Student: Which surface of the target, 24-sterol C-methyltransferase, does this minibinder cover?

Tutor: A patch where two tryptophans and an arginine lie in and beside a short helical stretch, bordered by charged side chains and a loop near the C-terminus. All structures and outcomes here are computed, with each effect judged by comparing predicted interfaces rather than by measurement.

Student: The target sequence is: MLEMHLTCPNCKKTFVIYDWQLWRDSEENESFQCPCCHTAPDEEACYRLKDGFLELCDVDRHWNHDKESAPLPPEKQSWHIEVKPG

The starting binder, our first working design, is: SQLKLLMKYFIKMQADVYDEMIKNGASEDILKESLEKLKKAEELKNSNFTVKDVLKVLIDYIDFLKNADLGDYGEYYLHDFYPMKNFVEQQ

Backbone model:
Amino acid sequence: MLEMHLTCPNCKKTFVIYDWQLWRDSEENESFQCPCCHTAPDEEACYRLKDGFLELCDVDRHWNHDKESAPLPPEKQSWHIEVKPG
Amino acid sequence: SQLKLLMKYFIKMQADVYDEMIKNGASEDILKESLEKLKKAEELKNSNFTVKDVLKVLIDYIDFLKNADLGDYGEYYLHDFYPMKNFVEQQ
Repeated sequence: MLEMHLTCPNCKKTFVIYDWQLWRDSEENESFQCPCCHTAPDEEACYRLKDGFLELCDVDRHWNHDKESAPLPPEKQSWHIEVKPG
Repeated sequence: SQLKLLMKYFIKMQADVYDEMIKNGASEDILKESLEKLKKAEELKNSNFTVKDVLKVLIDYIDFLKNADLGDYGEYYLHDFYPMKNFVEQQ
């Protein structure tokens, strides 16, 4: 499964966000708050991060997971997603 | 811990499904069973639970949703519960 790794600009610590935190998150930005200092991205960024990340997760599930989100055997997996700074 | 955070979201999502069941006129038997499972999850979150305990209540809830035959909104919620189950299975 895909993971989103965010580095807080205030405390410089990295934390992980999983898709199961976001599918039904009706609370604004709670999942994106730094666990150490509670700094969060602006609402526009959080909205775009949520939508974009969940679309990537859906594509990854289509390629590499069965209908119940379990990983396929390695030999049956296809494209793998990695997003890196350029 | 990540499992404790997951239980928080699991309970919240169950409550959201319950509200949707009311809006869609689900039977009294379905509503009662939904609340029983929500109560069980809340009790588990407040205990010294294990990974196996969490997986068991997740599987039980997913099976409940599959058997309740709730139509489109049921399938939409199942899509969101499956990633939780997959995460717990990898713990």

I begin with the binder substitutions L5Q, H79D and N86Y. L5 rests on target W20, H79 packs against target W23 and R61 and hydrogen-bonds to R61, and N86 bonds to the backbone of target S69. What happens?

Tutor: The design is predicted to bind more weakly. Q5 hydrogen-bonds to target Q21 and Y86 lies along target S69, A70 and P71, but D79 only grazes target K67. Losing the histidine's contacts may outweigh the gains.

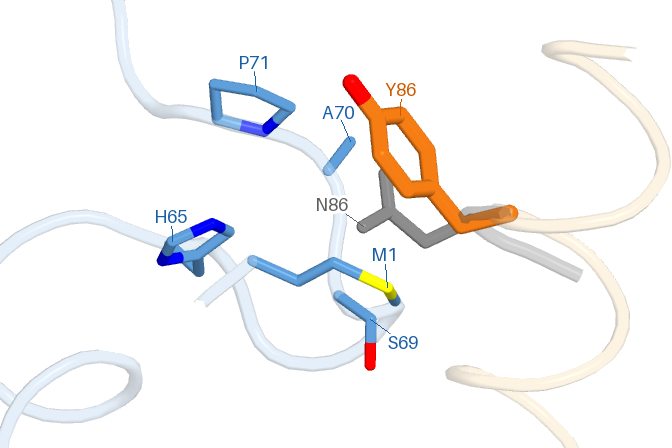
N86Y beside target S69, A70 and P71, with the old side chain gray, the new one orange and target residues blue. In every panel, a dashed line is a polar contact in that particular model; only those that persist from model to model count as bonds in the text.

Student: What about D69G, in a binder loop with no lasting target contact?

Tutor: The score is essentially unchanged. Glycine makes no steady contact either, so we keep the starting sequence.

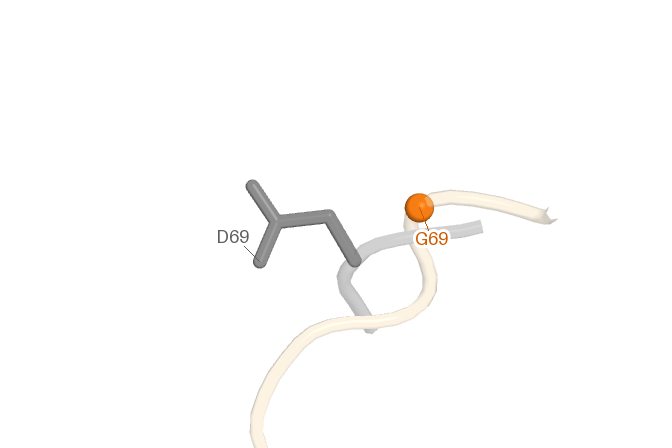
D69G, with no target residue near enough to draw.

Student: Next are L6V and F87W. L6 touches target W20, and F87 sits against target M1, Y18 and W20.

Tutor: The modelled interface improves, and this becomes the working design. Both new residues keep the same partners. Elsewhere, binder K12 gains a salt bridge to target D25, while binder V17 packs against target R24 and binder E20 pairs with it. Helix 1 may settle better, though neither substitution can be credited alone.

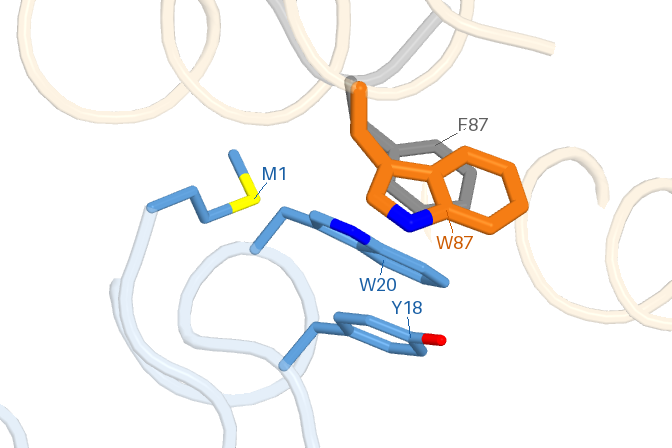
F87W with target M1, Y18 and W20.

Student: And K8R, K66L and P83H? The lysines form salt bridges with target E30 and E68 respectively, and P83 nestles against target D19, R61 and S69.

Tutor: This is far inferior by the score, with no reliable binding arrangement. Leucine cannot form a salt bridge and histidine may crowd the proline's site, but the causes cannot be separated.

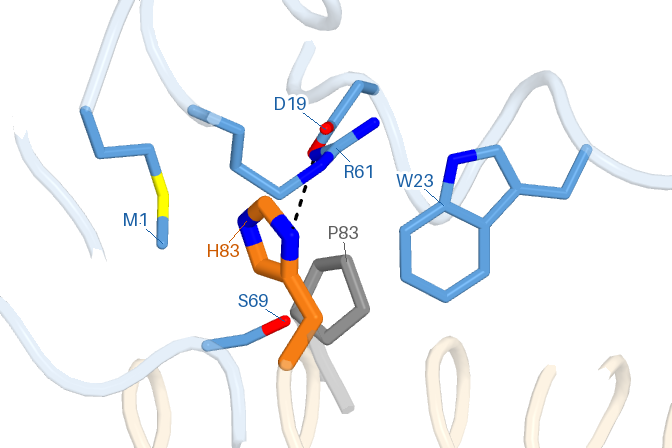
P83H near target D19, R61 and S69.

Student: Suppose we combine V6I, at the contact with target W20, and P83S, against target D19, R61 and S69.

Tutor: That is expected to reduce affinity. I6 still touches W20, but S83 trades the proline's partners for target W23, and binder V17 and E20 lose target R24. The binder seems to shift, perhaps because serine fills the site less well.

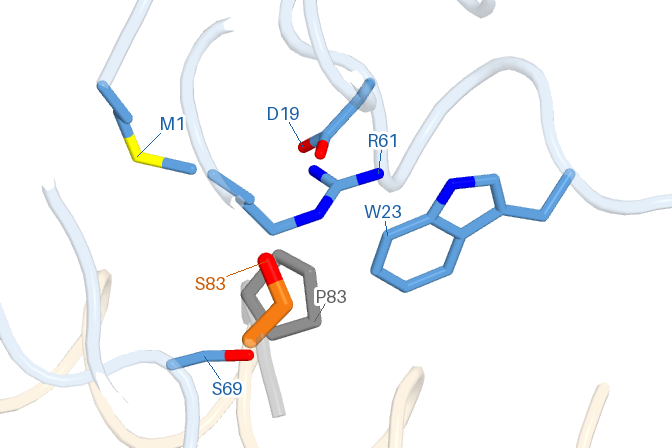
P83S among target D19, W23, R61 and S69.

Student: Now Y9N, Y82R and W87I. Y9 packs against target W20 and Q21 and hydrogen-bonds to target S31. Y82 lies on target K67 and E68, and W87 on target M1, Y18 and W20.

Tutor: The modelled interface deteriorates sharply, and the binder cannot be placed with confidence. Removing three aromatic rings at once probably sacrifices too much packing.

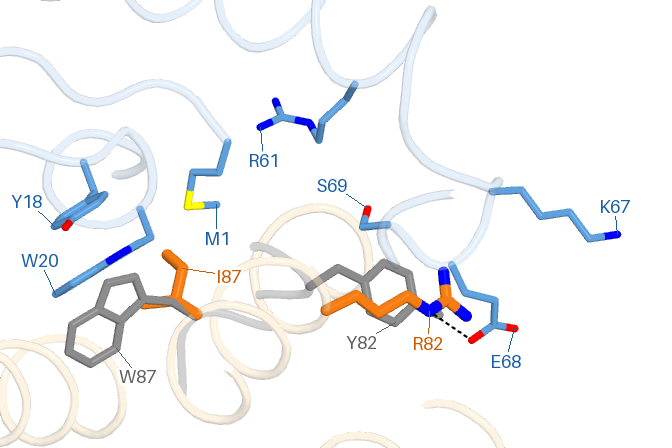
W87I and Y82R with target M1, Y18, W20, K67 and E68.

Student: What does P83K do alone, at that site by target D19, R61 and S69?

Tutor: It is computed to be highly unfavorable, leaving no dependable model of the complex. Lysine might have paired with D19, but it also brings a long, positive side chain near R61. Together with the histidine and serine designs, this suggests the site suits proline's compact ring.

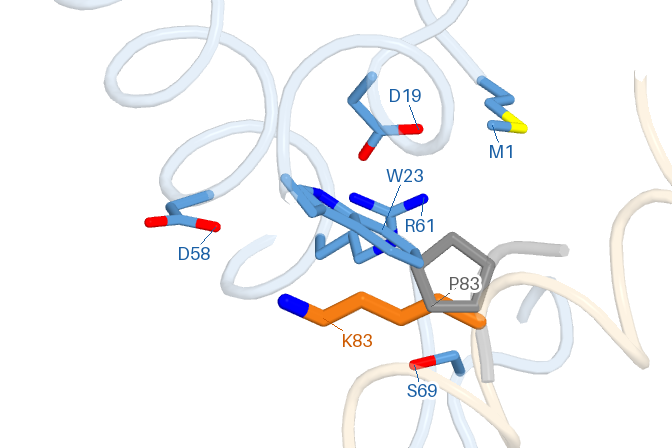
P83K near target D19, D58 and R61.

Student: How about M13W and E20Y? Binder M13 packs against target R24, and binder E20 forms a salt bridge with it.

Tutor: Predicted binding is much weaker. W13 spreads over target W20, Q21, W23 and R24, but Y20 finds no stable partner and binder V17 loses R24. The bulky rings may disturb the fit around the arginine despite the added contacts.

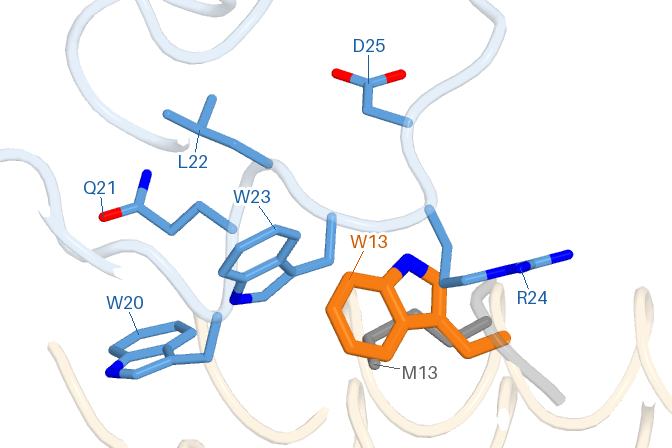
M13W with target W20, Q21, W23 and R24.

Student: Then Y77R, F81V and Y82W. Y77 and F81 just brush target R24, while Y82 covers target K67 and E68.

Tutor: A large drop in affinity is expected. R77 pairs with target D25, V81 has no steady contact, and W82 moves onto target S69, A70 and P71. Binder M13 and D16 both lose R24, so the new contacts may come at the expense of more useful ones.

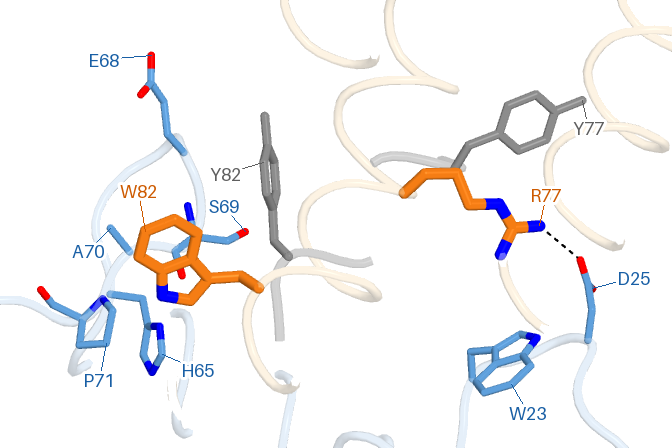
Y82W and Y77R with target D25, S69, A70 and P71.

Student: What of Y9E by itself, replacing the ring that meets target W20, Q21 and S31?

Tutor: The design is far inferior by the score, and its placement is uncertain. Glutamate can accept hydrogen bonds, but it offers W20 no broad ring to pack against, which is the likely problem.

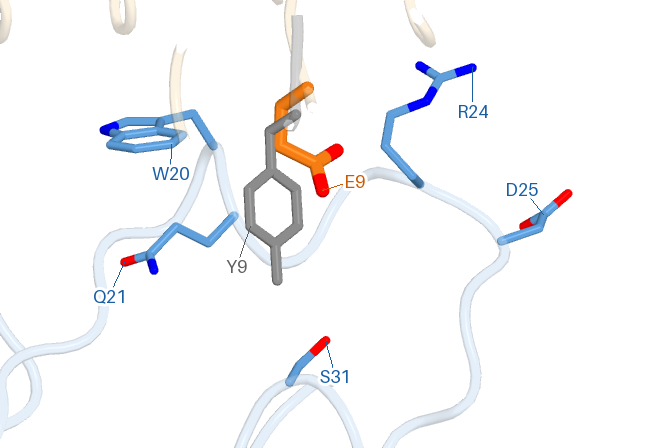
Y9E beside target W20, Q21 and S31.

Student: Consider D80L with P83Y. D80 touches target W23 and forms a salt bridge with target R24, and P83 meets target D19, R61 and S69.

Tutor: The pair is computed to be strongly unfavorable. L80 keeps only W23, while Y83 adds target M1 and W23 to the proline's partners. Binder V17 and E20 also lose R24. Extra bulk at 83 may displace the binder, though the lost charge at 80 could contribute.

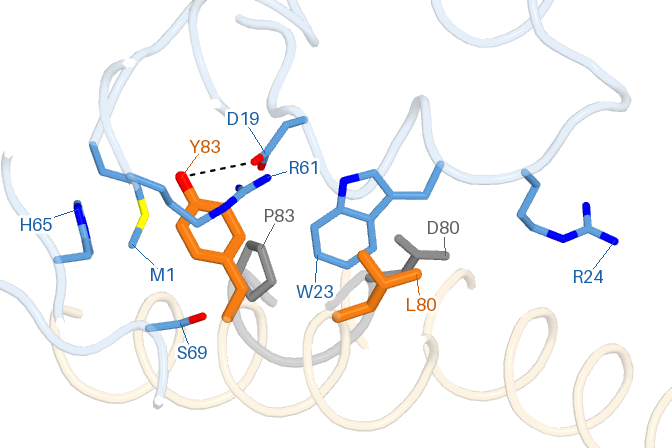
P83Y and D80L with target D19, W23, R24, R61 and S69.

Student: And Y9S with Y82K? These tyrosines contact target W20, Q21 and S31, and target K67 and E68, respectively.

Tutor: The modelled interface deteriorates badly, with no trustworthy arrangement of the two chains. That fits a need for the ring at 9, although position 82 may share the blame.

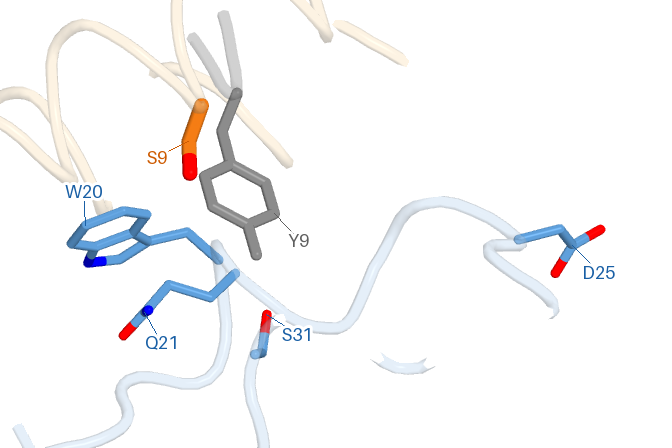
Y9S near target W20, Q21 and S31.

Student: Next, K12D and D80E. K12 bridges to target D25 and E30, and D80 contacts target W23 and R24.

Tutor: This is predicted to bind far more weakly, and no convincing complex emerges. Aspartate at 12 would face two acidic residues, so repulsion is plausible. The longer acid at 80 may matter too.

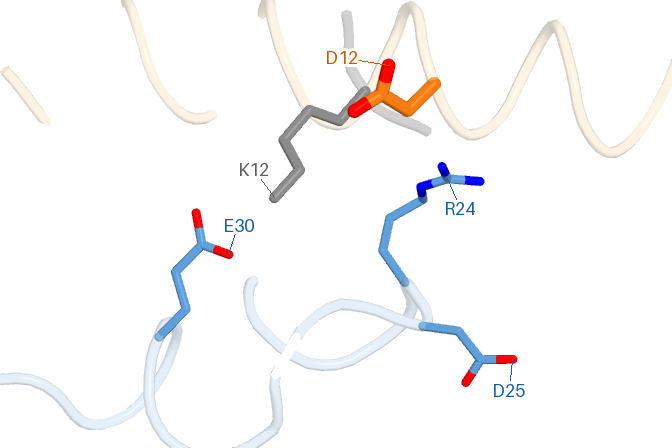
K12D with target R24, D25 and E30.

Student: What if Y82D is the only substitution, at the contact with target K67 and E68?

Tutor: It is expected to reduce affinity greatly, and the binder's position becomes unclear. Lysine and glutamate have hydrocarbon stems on which a ring can lie. Aspartate probably loses that packing and may repel E68.

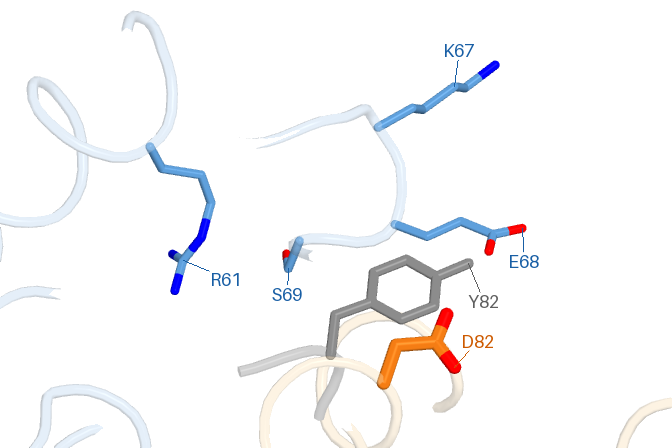
Y82D beside target K67 and E68.

Student: Now E20D, shortening the binder acid that pairs with target R24.

Tutor: The result is superior by the score and becomes the working design. D20 only skims R24, while binder Y77 now packs against it. The shorter side chain may let the arginine settle against the ring. Evidently the prediction does not depend on that salt bridge.

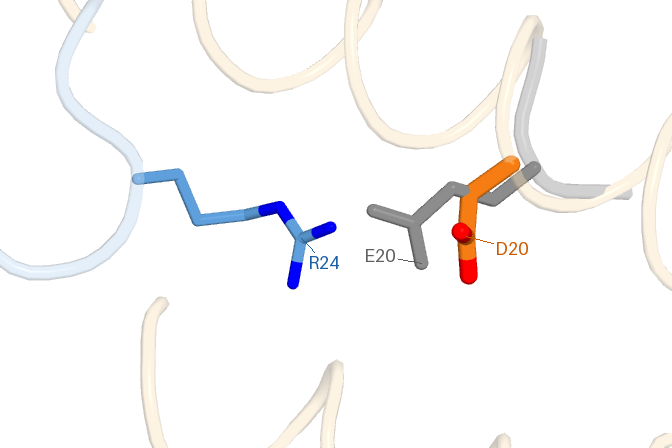
E20D with target R24.

Student: How do H79D, W87L and Q90I fare? H79 packs against target W23 and R61 and hydrogen-bonds to target D58 and R61. W87 covers target M1, Y18 and W20, and Q90 grazes target P71.

Tutor: Predicted affinity falls steeply. D79 keeps only faint contact with target W23 and K67, L87 retains just Y18, and I90 has no steady partner. Binder D16, V17 and Y77 lose target R24 too. The missing rings are likely causes, and both designs containing D79 lose the R61 contacts.

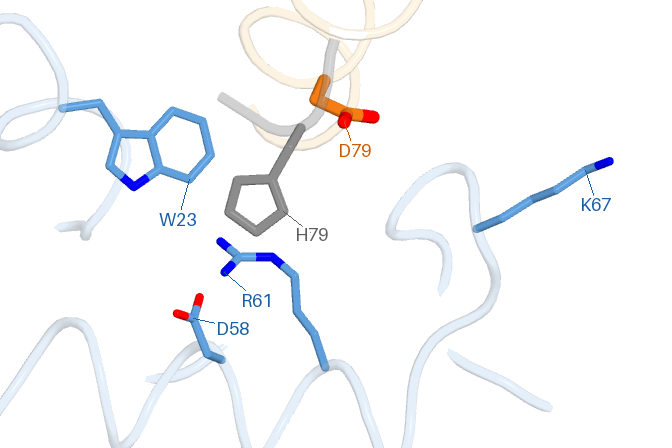
H79D among target W23, D58, R61 and K67.

Student: What about L5I, D80Y and F81L? L5 rests on target W20, D80 touches target W23 and pairs with target R24, and F81 brushes R24.

Tutor: The score hardly moves, so the working design stays. I5 makes only light contact and L81 nothing steady, but Y80 packs against target W20, L22, W23 and L54. That hydrophobic contact may offset the lost salt bridge and other lost R24 contacts.

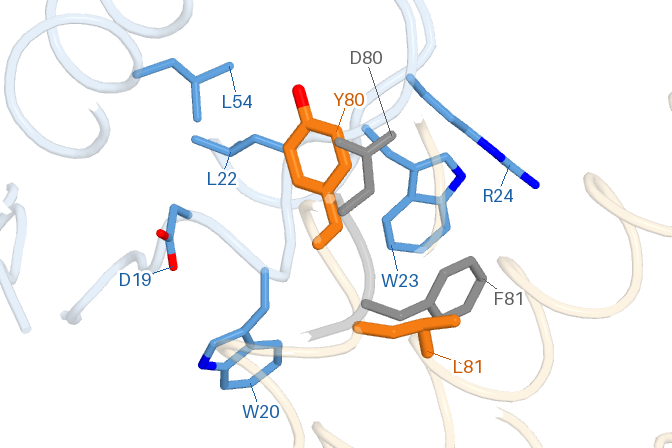
D80Y and F81L with target W20, L22, W23, R24 and L54.

Student: Then N24R, D29S and W87F. Binder N24 and D29 have no lasting target contact, and W87 lies on target M1, Y18 and W20.

Tutor: This is expected to enhance affinity, and all three carry forward. The binder's new R24 and S29 still make no steady contact, and the restored F87 touches only Y18 and W20. The contacts do not explain the gain.

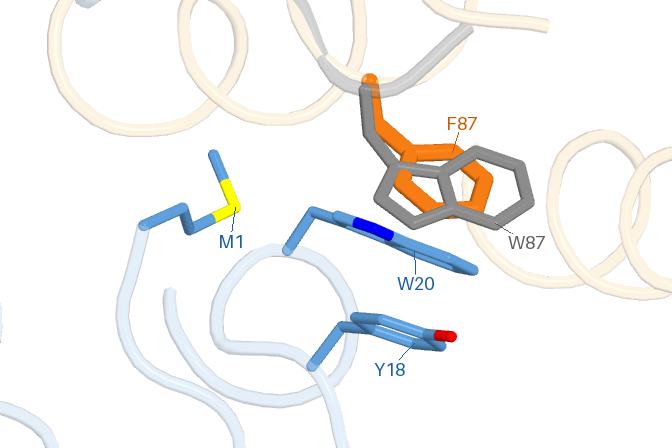
W87F with target M1, Y18 and W20.

Student: And K12H with H79Y? K12 pairs with target E30, and H79 engages target W23, D58 and R61.

Tutor: Predicted binding is about the same, so neither is adopted. H12 loses the salt bridge, but Y79 preserves the packing and the hydrogen bonds to D58 and, through a backbone interaction, R61. Another polar ring seems able to do much of histidine's job.

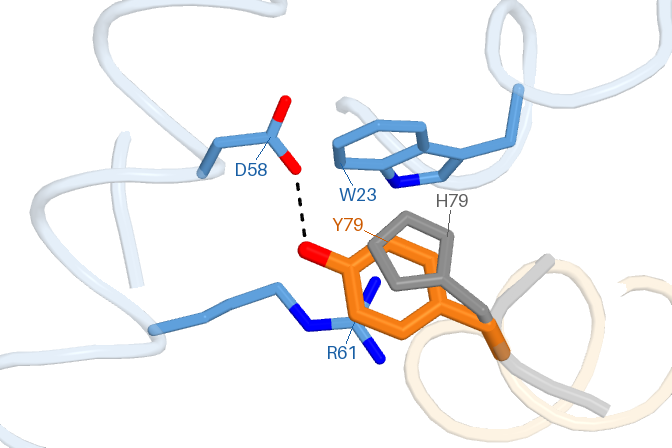
H79Y with target W23, D58 and R61.

Student: Which design is best overall?

Tutor: The one carrying L6V, E20D, N24R and D29S. Its modelled interface is confident, and it is predicted to bind much more tightly than the start. Its sequence is: SQLKLVMKYFIKMQADVYDDMIKRGASESILKESLEKLKKAEELKNSNFTVKDVLKVLIDYIDFLKNADLGDYGEYYLHDFYPMKNFVEQQ

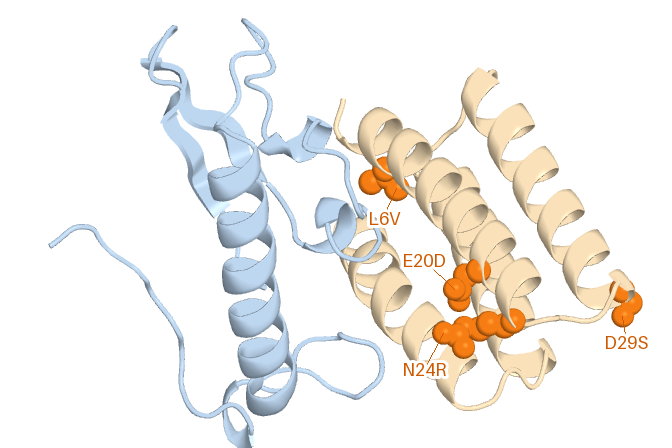
The final complex, with the target pale blue, the binder pale orange and side chains that differ from the start as orange spheres.

Student: So what does this target want from a binder?

Tutor: The predictions favor hydrophobic cover for target W20 from binder L5, V6, Y9, M84 and F87, with phenylalanine or tryptophan at 87 also reaching target Y18. They favor histidine or tyrosine at 79 against target W23, D58 and R61, compact proline at 83, and tyrosine at 82 along target K67 and E68.

Target R24 is held by packing from binder M13, V17 and Y77 and by the acids D16 and D80, although a design with tyrosine at 80 scores similarly. At binder position 20, aspartate is preferred to glutamate. Binder K8 and K12 pair with target E30, and binder K66 with target E68, though the K12 bridge appears dispensable.

The clearest things to avoid are an acid at 9 or 82 and lysine at 83, each strongly unfavorable alone in the predictions. Aspartate at 12 or 79, other replacements for P83 and aliphatic residues at 87 also appear only in inferior designs, though always alongside other substitutions.